# Editing an antibody against a Flavobacterium Roadblock/LAMTOR2 protein

The target is a Roadblock/LAMTOR2 domain-containing protein from Flavobacterium.

Target sequence: MLQQIIENTGIESALLFDANSNVIDSYNMDTPKRIAAMSNTIFEMCKGLTEDLKENNLNQIIIKGEALLIIGNKINNDKYLVSITKDITKLGLLLKVVDNLSNELI

Starting antibody Fv, with heavy and light chains each numbered sequentially: VH: QVQLVQSGAEVKKPGASVKVSCKASGYTFTSYTMHWVRQAPGQGLEWMGRIFVVKGRTKYAPRLQDRVTMTRDTSTSTVYMELSSLRSEDTAVYYCARFDKKEGILDYWGQGTTVTVSS VL: DVVMTQSPLSLPVTLGQPASISCKSSQSLDINGVYNGLNWFQQRPGQSPRRLIYEVSNRASGVPDRFSGSGSGTDFTLKISRVEAEDVGVYYCMQSAELPLTFGQGTRLEIK

Predicted complex (target, then binder):
């Protein structure tokens, strides 16, 4: 359960989904199916971009807004993690947290 | 088996408050969000709000936001919906319903609680 | 808010005949061809609503195969291939793509 591994990490919301946009688990998310569908499309578009620039291994996406930080991780070929926080000042710390979570979810 | 058992019928006067309970069993209470939906006599379904039971975070329908409060007690696996400043148009059956994150639907519903507001 | 509009609102049907109920949303419910949050509920007389169909066409557990859902974008249909006496009640579509969750007005199915 995502709750147990992300509690006290500074992550406000999280979503684990598969390559077909099926929700595996979510935490603090009102519309997890919608977010999974949108996130999968974003990963595919970013994969296309990186492949056109001759990088075939897209592992992470960072979306930084004025008040919101979204970190997307490819866990493996079949699992993706999306982590959301409103604490945008601690990107480096949150990247470490998300990397640890990604390794626990393999 | 999943069950949502609600408190009994209530008769209230205008201006009073009502608090409806919904006791959950047969599943891990903290793994699901609970929603409240009401149905006025002879009318359709109206979403009232939801509570994320782990942290008690709520979101309410805008037209009810100043009058509705949802809470929970994780030790008894119970959610509560309180509606204040009751009006005759608040006469309805009030349902709790569990939201399933994998199917994206309200998958189990309570039996309903009739609240009648009359002078 | 996403407005859900059902038709007809009243549907008298002869036992054993098909029934068809339309639901239209005020905006597309399709998310990138991957997810559509259109659902159907049945409410029998005196009972709570129960789920019938999720994500347009998936029957919930225990729902007979005479019920089917179809549609895309803003236009959706619930069909009952052969109406039985136990199918009497009110049918609601509902969108779960965003909050607030919104329901159609309901279609009352009756045996004539």
């Amino acid at each position: 359960m995502l709750q147990q591994i992300i509690e006290n990490t500074g992550i406000e919301s999280a979503l684990l989904f598969d390559a077909n946009s099926n929700v595996i688990d979510s935490y603090n998310m009102d519309t997890p199916k919608r977010i999974a569908a949108m996130s999968n499309t974003i990963f595919e578009m970013c994969k296309g971009l990186t492949e056109d620039l001759k990088e075939n291994n897209l592992n992470q996406i960072i979306i930084k807004g004025e008040a919101l930080l979204i970190i997307g991780n490819k866990i493996n070929n079949d699992k993706y993690l999306v982590s959301i926080t409103k604490d945008i000042t601690k990107l480096g710390l949150l990247l470490k947290v998300v990397d640890n979570l990604s390794n626990e979810l393999i | 088996q999943v069950q949502l058992v609600q408190s009994g019928a209530e008769v209230k006067k205008p201006g009073a408050s009502v608090k409806v309970s919904c006791k959950a069993s047969g599943y891990t209470f903290t793994s699901y969000t609970m929603h409240w939906v009401r149905q006025a006599p002879g009318q359709g379904l109206e979403w009232m709000g939801r509570i994320f039971v782990v942290k008690g975070r709520t979101k309410y329908a805008p037209r009810l936001q100043d009058r509705v409060t949802m809470t929970r007690d994780t030790s008894t696996s119970t959610v509560y919906m309180e509606l204040s400043s009751l009006r005759s148009e608040d006469t309805a059956v009030y349902y709790c319903a569990r939201f399933d994150k994998k199917e994206g639907i309200l998958d189990y519903w309570g039996q309903g609680t009739t609240v009648t507001v009359s002078s | 808010d996403v407005v859900m509009t059902q038709s007809p609102l009243s549907l008298p049907v002869t036992l054993g005949q098909p029934a068809s109920i339309s639901c239209k949303s005020s905006q597309s419910l399709d998310i990138n061809g991957v997810y559509n949050g259109l659902n159907w509920f049945q409410q029998r007389p005196g009972q709570s609503p129960r789920r019938l169909i999720y994500e347009v066409s998936n029957r919930a557990s225990g729902v007979p195969d005479r019920f089917s859902g179809s549609g895309s974008g803003t236009d959706f249909t619930l069909k009952i291939s052969r109406v039985e006496a136990e199918d009497v009640g009110v049918y609601y579509c509902m969108q779960s793509a965003e909050l607030p969750l919104t329901f159609g007005q309901g279609t009352r199915l009756e045996i004539k």

All structures and effects on binding are computed estimates, untested by experiment.

## Mutant 1

Light Ser96 to Asn scores far below the incumbent, the best design so far, which here is the starting antibody. The CDR-L3 serine only grazes target Thr31, and the mutant cannot be placed reliably on the target. The larger amide may fit poorly, but so faint a contact does not explain the loss.

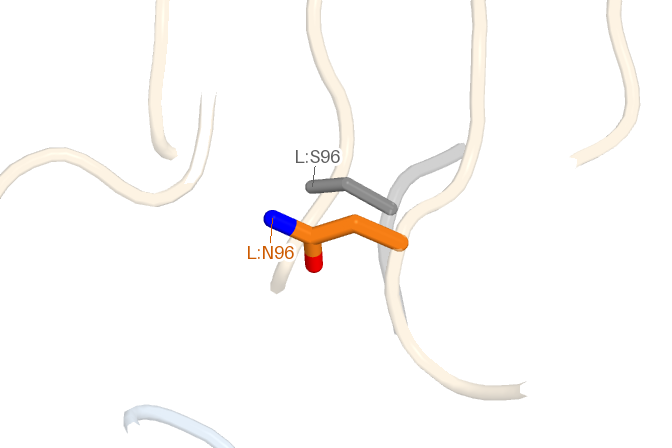
Light Ser96 to Asn, with the old side chain gray and the new one orange; target residues, blue in close-ups, are too distant to appear here. Dashes in these pictures mark polar contacts in a single prediction; some don't hold up in repeat predictions, and the text doesn't count them.

## Mutant 2

Heavy Lys101 to Tyr with light Tyr35 to Phe gives a large predicted loss. The CDR-H3 lysine forms a salt bridge with target Asp25 and a hydrogen bond to the backbone of target Ser26, while light Tyr35 rests against target Lys33 and Arg34. No dependable pose emerges. Losing the positive charge is a plausible cause, though the missing light-chain hydroxyl may also matter.

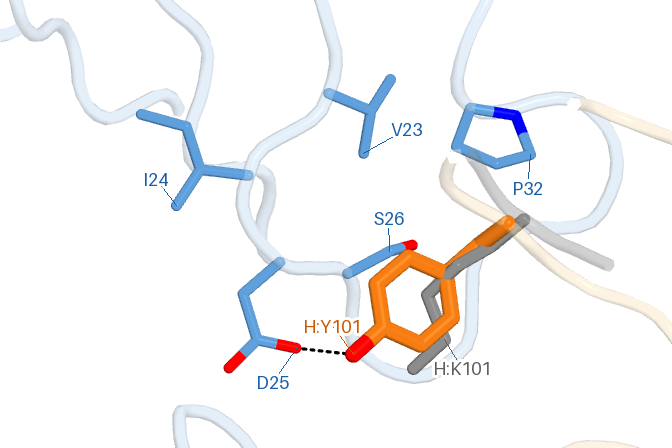
Heavy Lys101 to Tyr, with target Val23, Ile24, Asp25, Ser26 and Pro32.

## Mutant 3

Heavy Lys102 to Arg scores about level with the incumbent and is not kept. Either side chain merely brushes target Val23, Ile24 and Lys33, so this swap preserves the charge and appears to offer nothing new.

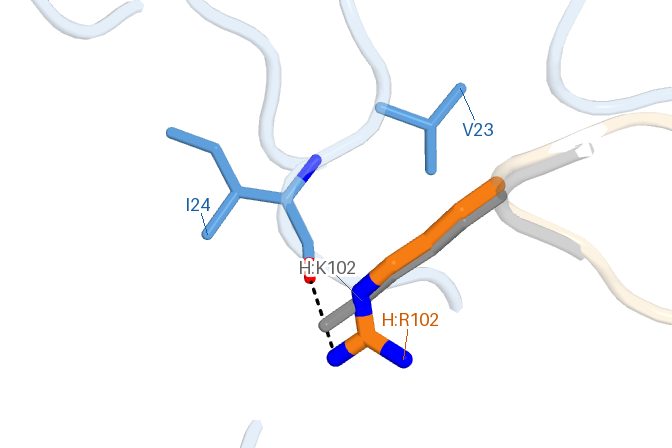
Heavy Lys102 to Arg, beside target Val23 and Ile24.

## Mutant 4

Combining heavy Phe52 to Tyr, light Ser96 to Asn and light Ala97 to Gln is computed to be highly unfavorable. In the incumbent, heavy Phe52 lies against target Asn28, and the two light-chain residues hardly reach the target. The mutant's placement is uncertain. Light Asn96 gives a similar result alone, so the other edits need not be harmful.

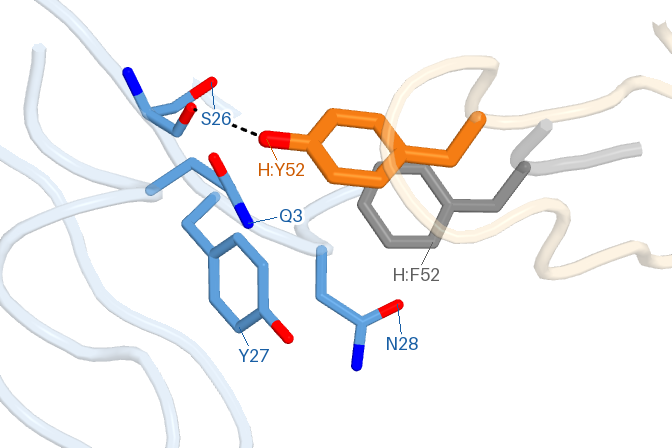
Heavy Phe52 to Tyr, with target Gln3, Ser26, Tyr27 and Asn28.

## Mutant 5

For heavy Lys101 to Leu, light Tyr35 to Glu and light Glu98 to Asp, the predicted effect is strongly negative. With no trustworthy pose, only the old contacts offer clues. Leucine cannot form the salt bridge to target Asp25, glutamate lacks the ring that lies against target Lys33 and Arg34, and the shorter aspartate may struggle to keep the bridge to target Arg34.

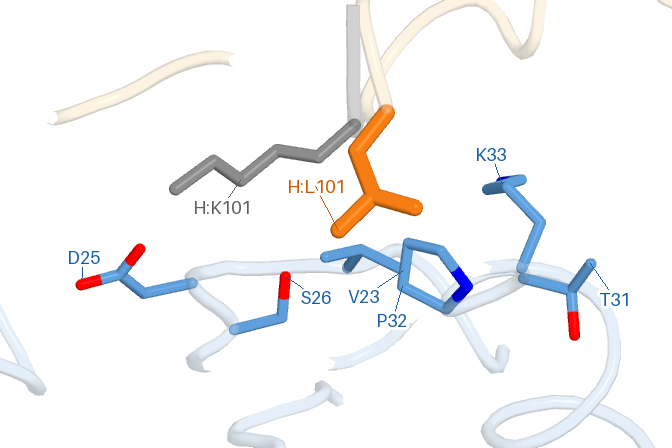
Heavy Lys101 to Leu, overlaid on the incumbent's pose, with target Val23, Asp25, Ser26, Thr31, Pro32 and Lys33.

## Mutant 6

Heavy Arg57 to Asp, heavy Lys101 to Leu and light Ile31 to Leu are together predicted to destabilize the complex severely. The heavy-chain edits remove the partners of target Glu12 and Asp25, and the light-chain edit reshapes a side chain lying on target Arg34 and Ala37. Again the pose is unresolved. Poorer charge matching is a likely contributor, and the starting antibody remains the incumbent.

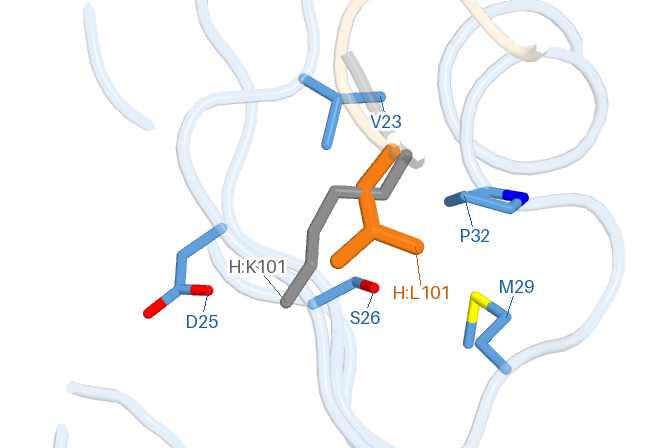
Heavy Lys101 to Leu, with target Val23, Asp25, Ser26, Met29 and Pro32.

## Mutant 7

Light Asn32 to Phe with light Ala97 to Val scores above the incumbent, and both edits are carried forward. In CDR-L1, phenylalanine gives up the asparagine's hydrogen bond to target Thr41, but still lies against that residue and also reaches target Met38. A ring plausibly suits the nonpolar parts of this helical surface.

Light Val97 makes a backbone hydrogen bond to target Arg34, which alanine only skims. Either edit, or both, could account for the predicted gain.

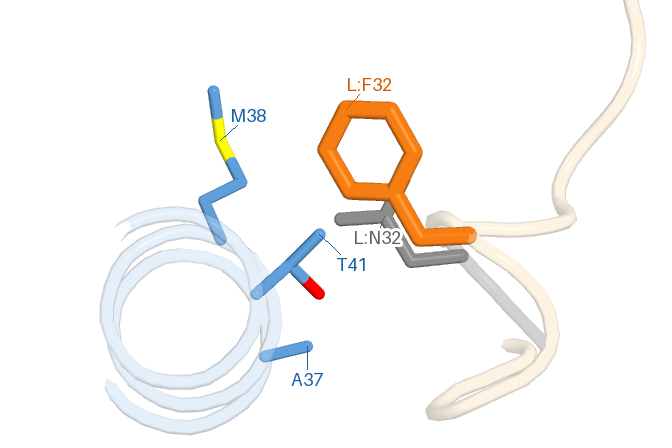
Light Asn32 to Phe, with target Ala37, Met38 and Thr41.

## Mutant 8

Heavy Lys101 to Asp with heavy Gly104 to Gln is a predicted loss, so the incumbent stands. The aspartate hydrogen bonds to target Ser26 and meets target Pro32, but the salt bridge to target Asp25 disappears, as does the contact of heavy Phe99 with that proline. Glutamine spreads over target Thr31, Pro32 and Lys33, where glycine offers almost nothing. The added packing apparently fails to repay the lost contacts.

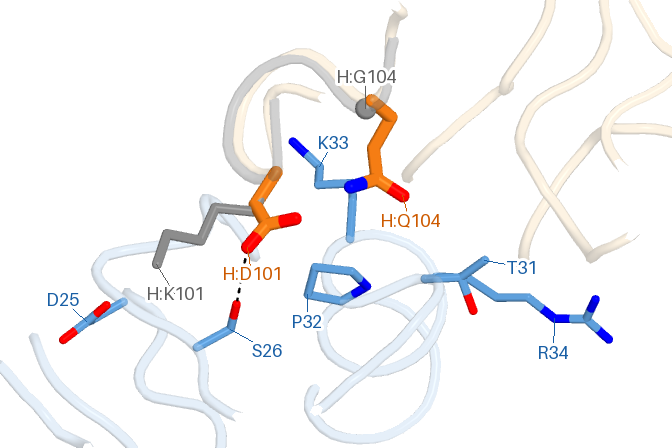
Heavy Lys101 to Asp and Gly104 to Gln, with target Asp25, Ser26 and Thr31 through Arg34.

## Mutant 9

The mutant with light Ile31 to Pro, light Phe32 to Leu and light Leu99 to Ile scores far below the incumbent. Proline loses the isoleucine's packing against target Arg34 and Ala37, and light Leu32 keeps target Met38 but not Thr41. Light Ile99 still contacts target Asp30, while light Glu98 loses its salt bridge to target Arg34. The damage seems to center on the target helix, and proline may also distort CDR-L1.

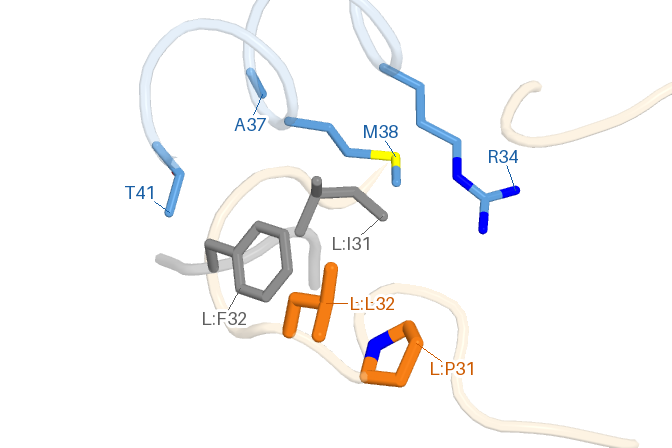
Light Ile31 to Pro and Phe32 to Leu, with target Arg34, Ala37, Met38 and Thr41.

## Mutant 10

The combination of heavy Arg50 to Ala, heavy Lys55 to Phe and light Phe32 to Gln is computed to be unfavorable. Alanine drops the salt bridge to target Asp30, although heavy Arg57 now pairs with that acid and hydrogen bonds to target Asn28. Heavy Phe55 settles against target Tyr27, and light Gln32 covers target Ala37, Met38 and Thr41.

Meanwhile, heavy Phe52 leaves target Asn28 and Met29, and heavy Phe99 leaves target Pro32. Such losses at unedited positions may help outweigh the new contacts.

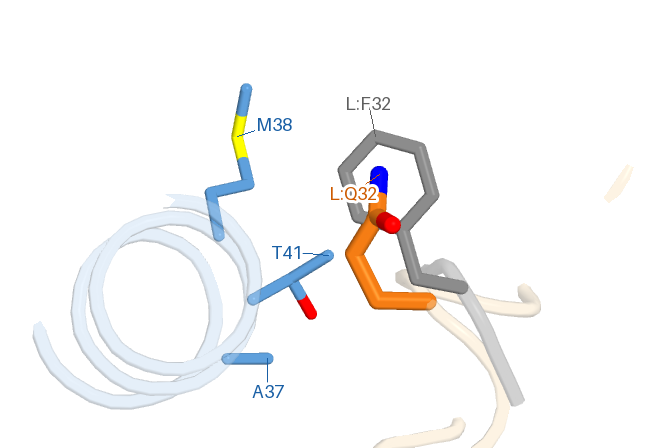
Light Phe32 to Gln, with target Ala37, Met38 and Thr41.

## Mutant 11

Light Val34 to Lys is predicted to stabilize the complex, and this mutant becomes the incumbent. Valine reaches only target Ala37. Lysine keeps that contact, extends along target Asn40 and Thr41, hydrogen bonds to the asparagine and forms a salt bridge with target Glu44. As the sole edit, it earns the credit: its long chain appears to follow the helix and deliver a positive charge to an acid beyond valine's reach.

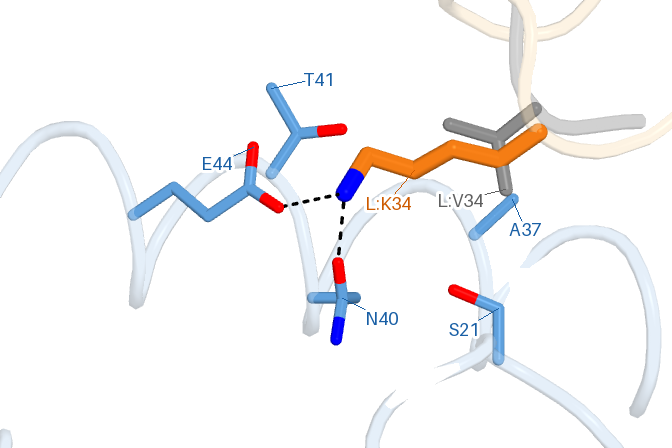
Light Val34 to Lys, with target Ser21, Ala37, Asn40, Thr41 and Glu44.

## Mutant 12

Heavy Lys101 to Asp with heavy Gly104 to Gln, now made on the new incumbent, is computed to be roughly neutral and is not kept. The bridge to target Asp25 and the contact of heavy Phe99 with target Pro32 vanish again, and light Lys34 loses its hydrogen bond to target Asn40. This time the glutamine hydrogen bonds to the backbone of target Lys33, which may help explain the difference from mutant 8.

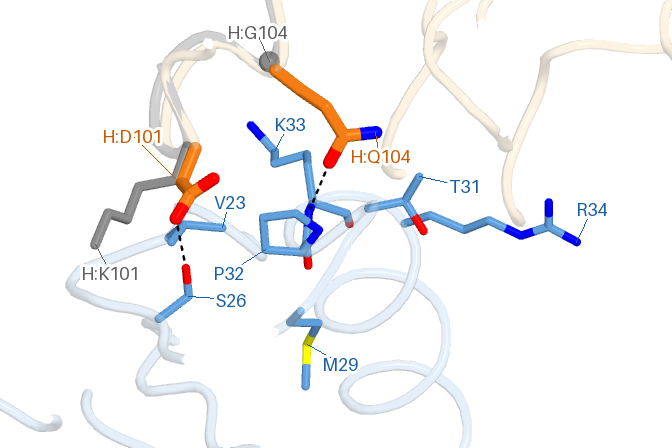
Heavy Lys101 to Asp and Gly104 to Gln, with target Val23, Ser26, Met29 and Thr31 through Arg34.

## Mutant 13

For heavy Gly104 to Gln, light Glu98 to Gln and light Leu101 to Phe, the predicted effect is positive, and all three are carried forward. Heavy Gln104 lies across target Thr31, Pro32 and Lys33 and hydrogen bonds to the backbone of target Lys33 and Arg34. Light Gln98 trades a salt bridge with target Arg34 for a hydrogen bond, and light Phe101 just reaches target Asp30.

Unlike in mutants 8 and 12, heavy Lys101 and its bridge to target Asp25 survive, though their packing is lost. The contacts suggest heavy Gln104 as a contributor, but no mutant tests it alone.

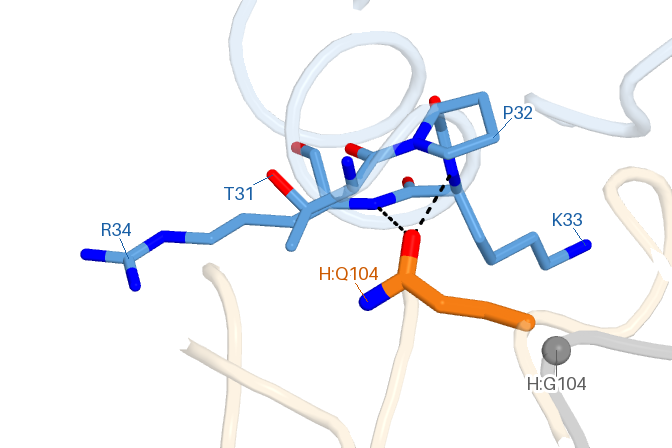
Heavy Gly104 to Gln, with target Thr31, Pro32, Lys33 and Arg34.

## Mutant 14

Light Phe32 to Met, light Tyr35 to Val and light Gln98 to Tyr bring a large predicted loss. Methionine preserves the contacts with target Met38 and Thr41. Valine meets target Lys33 and Ala37 but misses Arg34, and light Tyr98 leans on that arginine without the former hydrogen bond. Heavy Gln104 also loses its bond to the arginine's backbone. A poorer fit around target Arg34 is a reasonable reading.

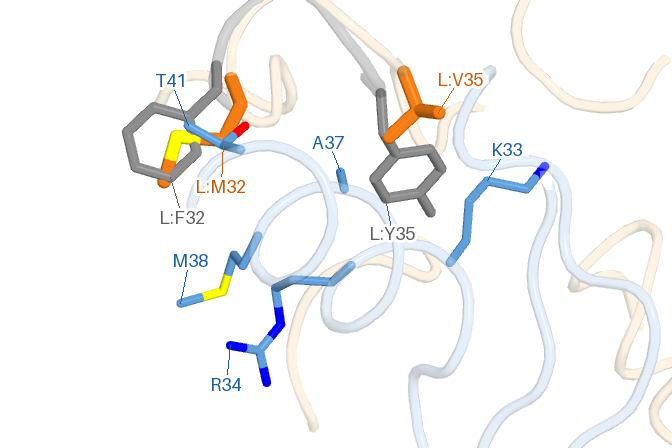
Light Phe32 to Met and Tyr35 to Val, with target Lys33, Arg34, Ala37, Met38 and Thr41.

## Mutant 15

With heavy Lys101 to Asp, light Ser96 to Asp and light Gln98 to Glu, the mutant scores below the incumbent. Light Glu98 restores the salt bridge to target Arg34, and light Asp96 only grazes target Thr31. Heavy Asp101 makes glancing contacts in place of the lysine's bonds to target Asp25 and Ser26. Heavy Phe52 trades target Met29 and Asp30 for Tyr27, and heavy Phe99 loses target Pro32. These heavy-chain changes probably outweigh the restored bridge.

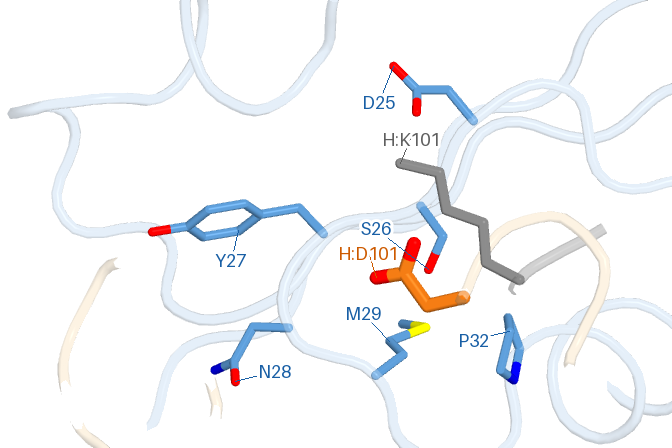
Heavy Lys101 to Asp, with target Asp25 through Met29 and Pro32.

## Mutant 16

Heavy Phe52 to Lys, heavy Lys59 to Asn and heavy Phe99 to Met are together computed to be highly unfavorable. Heavy Lys52 hydrogen bonds to the backbone of target Met29 but gives up the ring's packing across target Asn28, Met29 and Asp30. Heavy Asn59 reduces a salt bridge with target Asp30 to a hydrogen bond, and heavy Met99 fails to hold target Pro32.

The antibody shifts, gaining backbone hydrogen bonds through heavy Arg50 and Arg57 but breaking the bridge from heavy Lys101 to target Asp25. The new polar contacts seem a poor substitute for the rings and charge pairs.

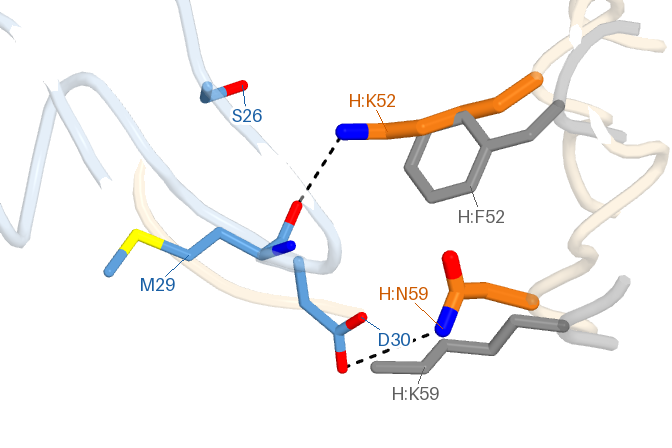
Heavy Phe52 to Lys and Lys59 to Asn, with the incumbent overlaid on the new pose, beside target Ser26, Met29 and Asp30.

## What this target wants from a binder

Mutant 13 is the overall best, scoring far above the start with a confidently predicted interface. It carries heavy Gln104 and light Phe32, Lys34, Val97, Gln98 and Phe101.

Final sequence: VH: QVQLVQSGAEVKKPGASVKVSCKASGYTFTSYTMHWVRQAPGQGLEWMGRIFVVKGRTKYAPRLQDRVTMTRDTSTSTVYMELSSLRSEDTAVYYCARFDKKEQILDYWGQGTTVTVSS VL: DVVMTQSPLSLPVTLGQPASISCKSSQSLDIFGKYNGLNWFQQRPGQSPRRLIYEVSNRASGVPDRFSGSGSGTDFTLKISRVEAEDVGVYYCMQSVQLPFTFGQGTRLEIK

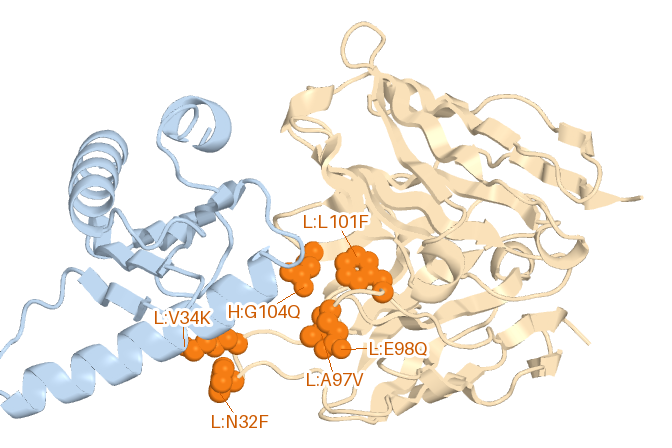
The final complex, with the target pale blue, the antibody pale orange and side chains that differ from the start as orange spheres.

On the heavy chain, the predictions favor positive charges facing the target's acids: Arg50 and Lys59 at target Asp30, Lys55 at target Glu7, Arg57 at target Glu12 and Lys101 at target Asp25. They also favor rings at heavy 52 and 99, against the target's Asn28 to Asp30 loop and Pro32, and an amide at heavy 104 that reaches the helix backbone.

On the light chain, they favor covering that helix with nonpolar Ile31 and Phe32 and aromatic Tyr35, while the backbone at 97 and a polar side chain at 98 engage target Arg34. A long, positive side chain at light 34, reaching target Glu44, is the only predicted gain traced to a single edit.

The clearest thing to avoid is asparagine at light 96. On the less direct evidence of combined edits, the predictions also disfavor removing the heavy chain's charges or rings, placing proline at light 31, and stripping contacts from target Arg34.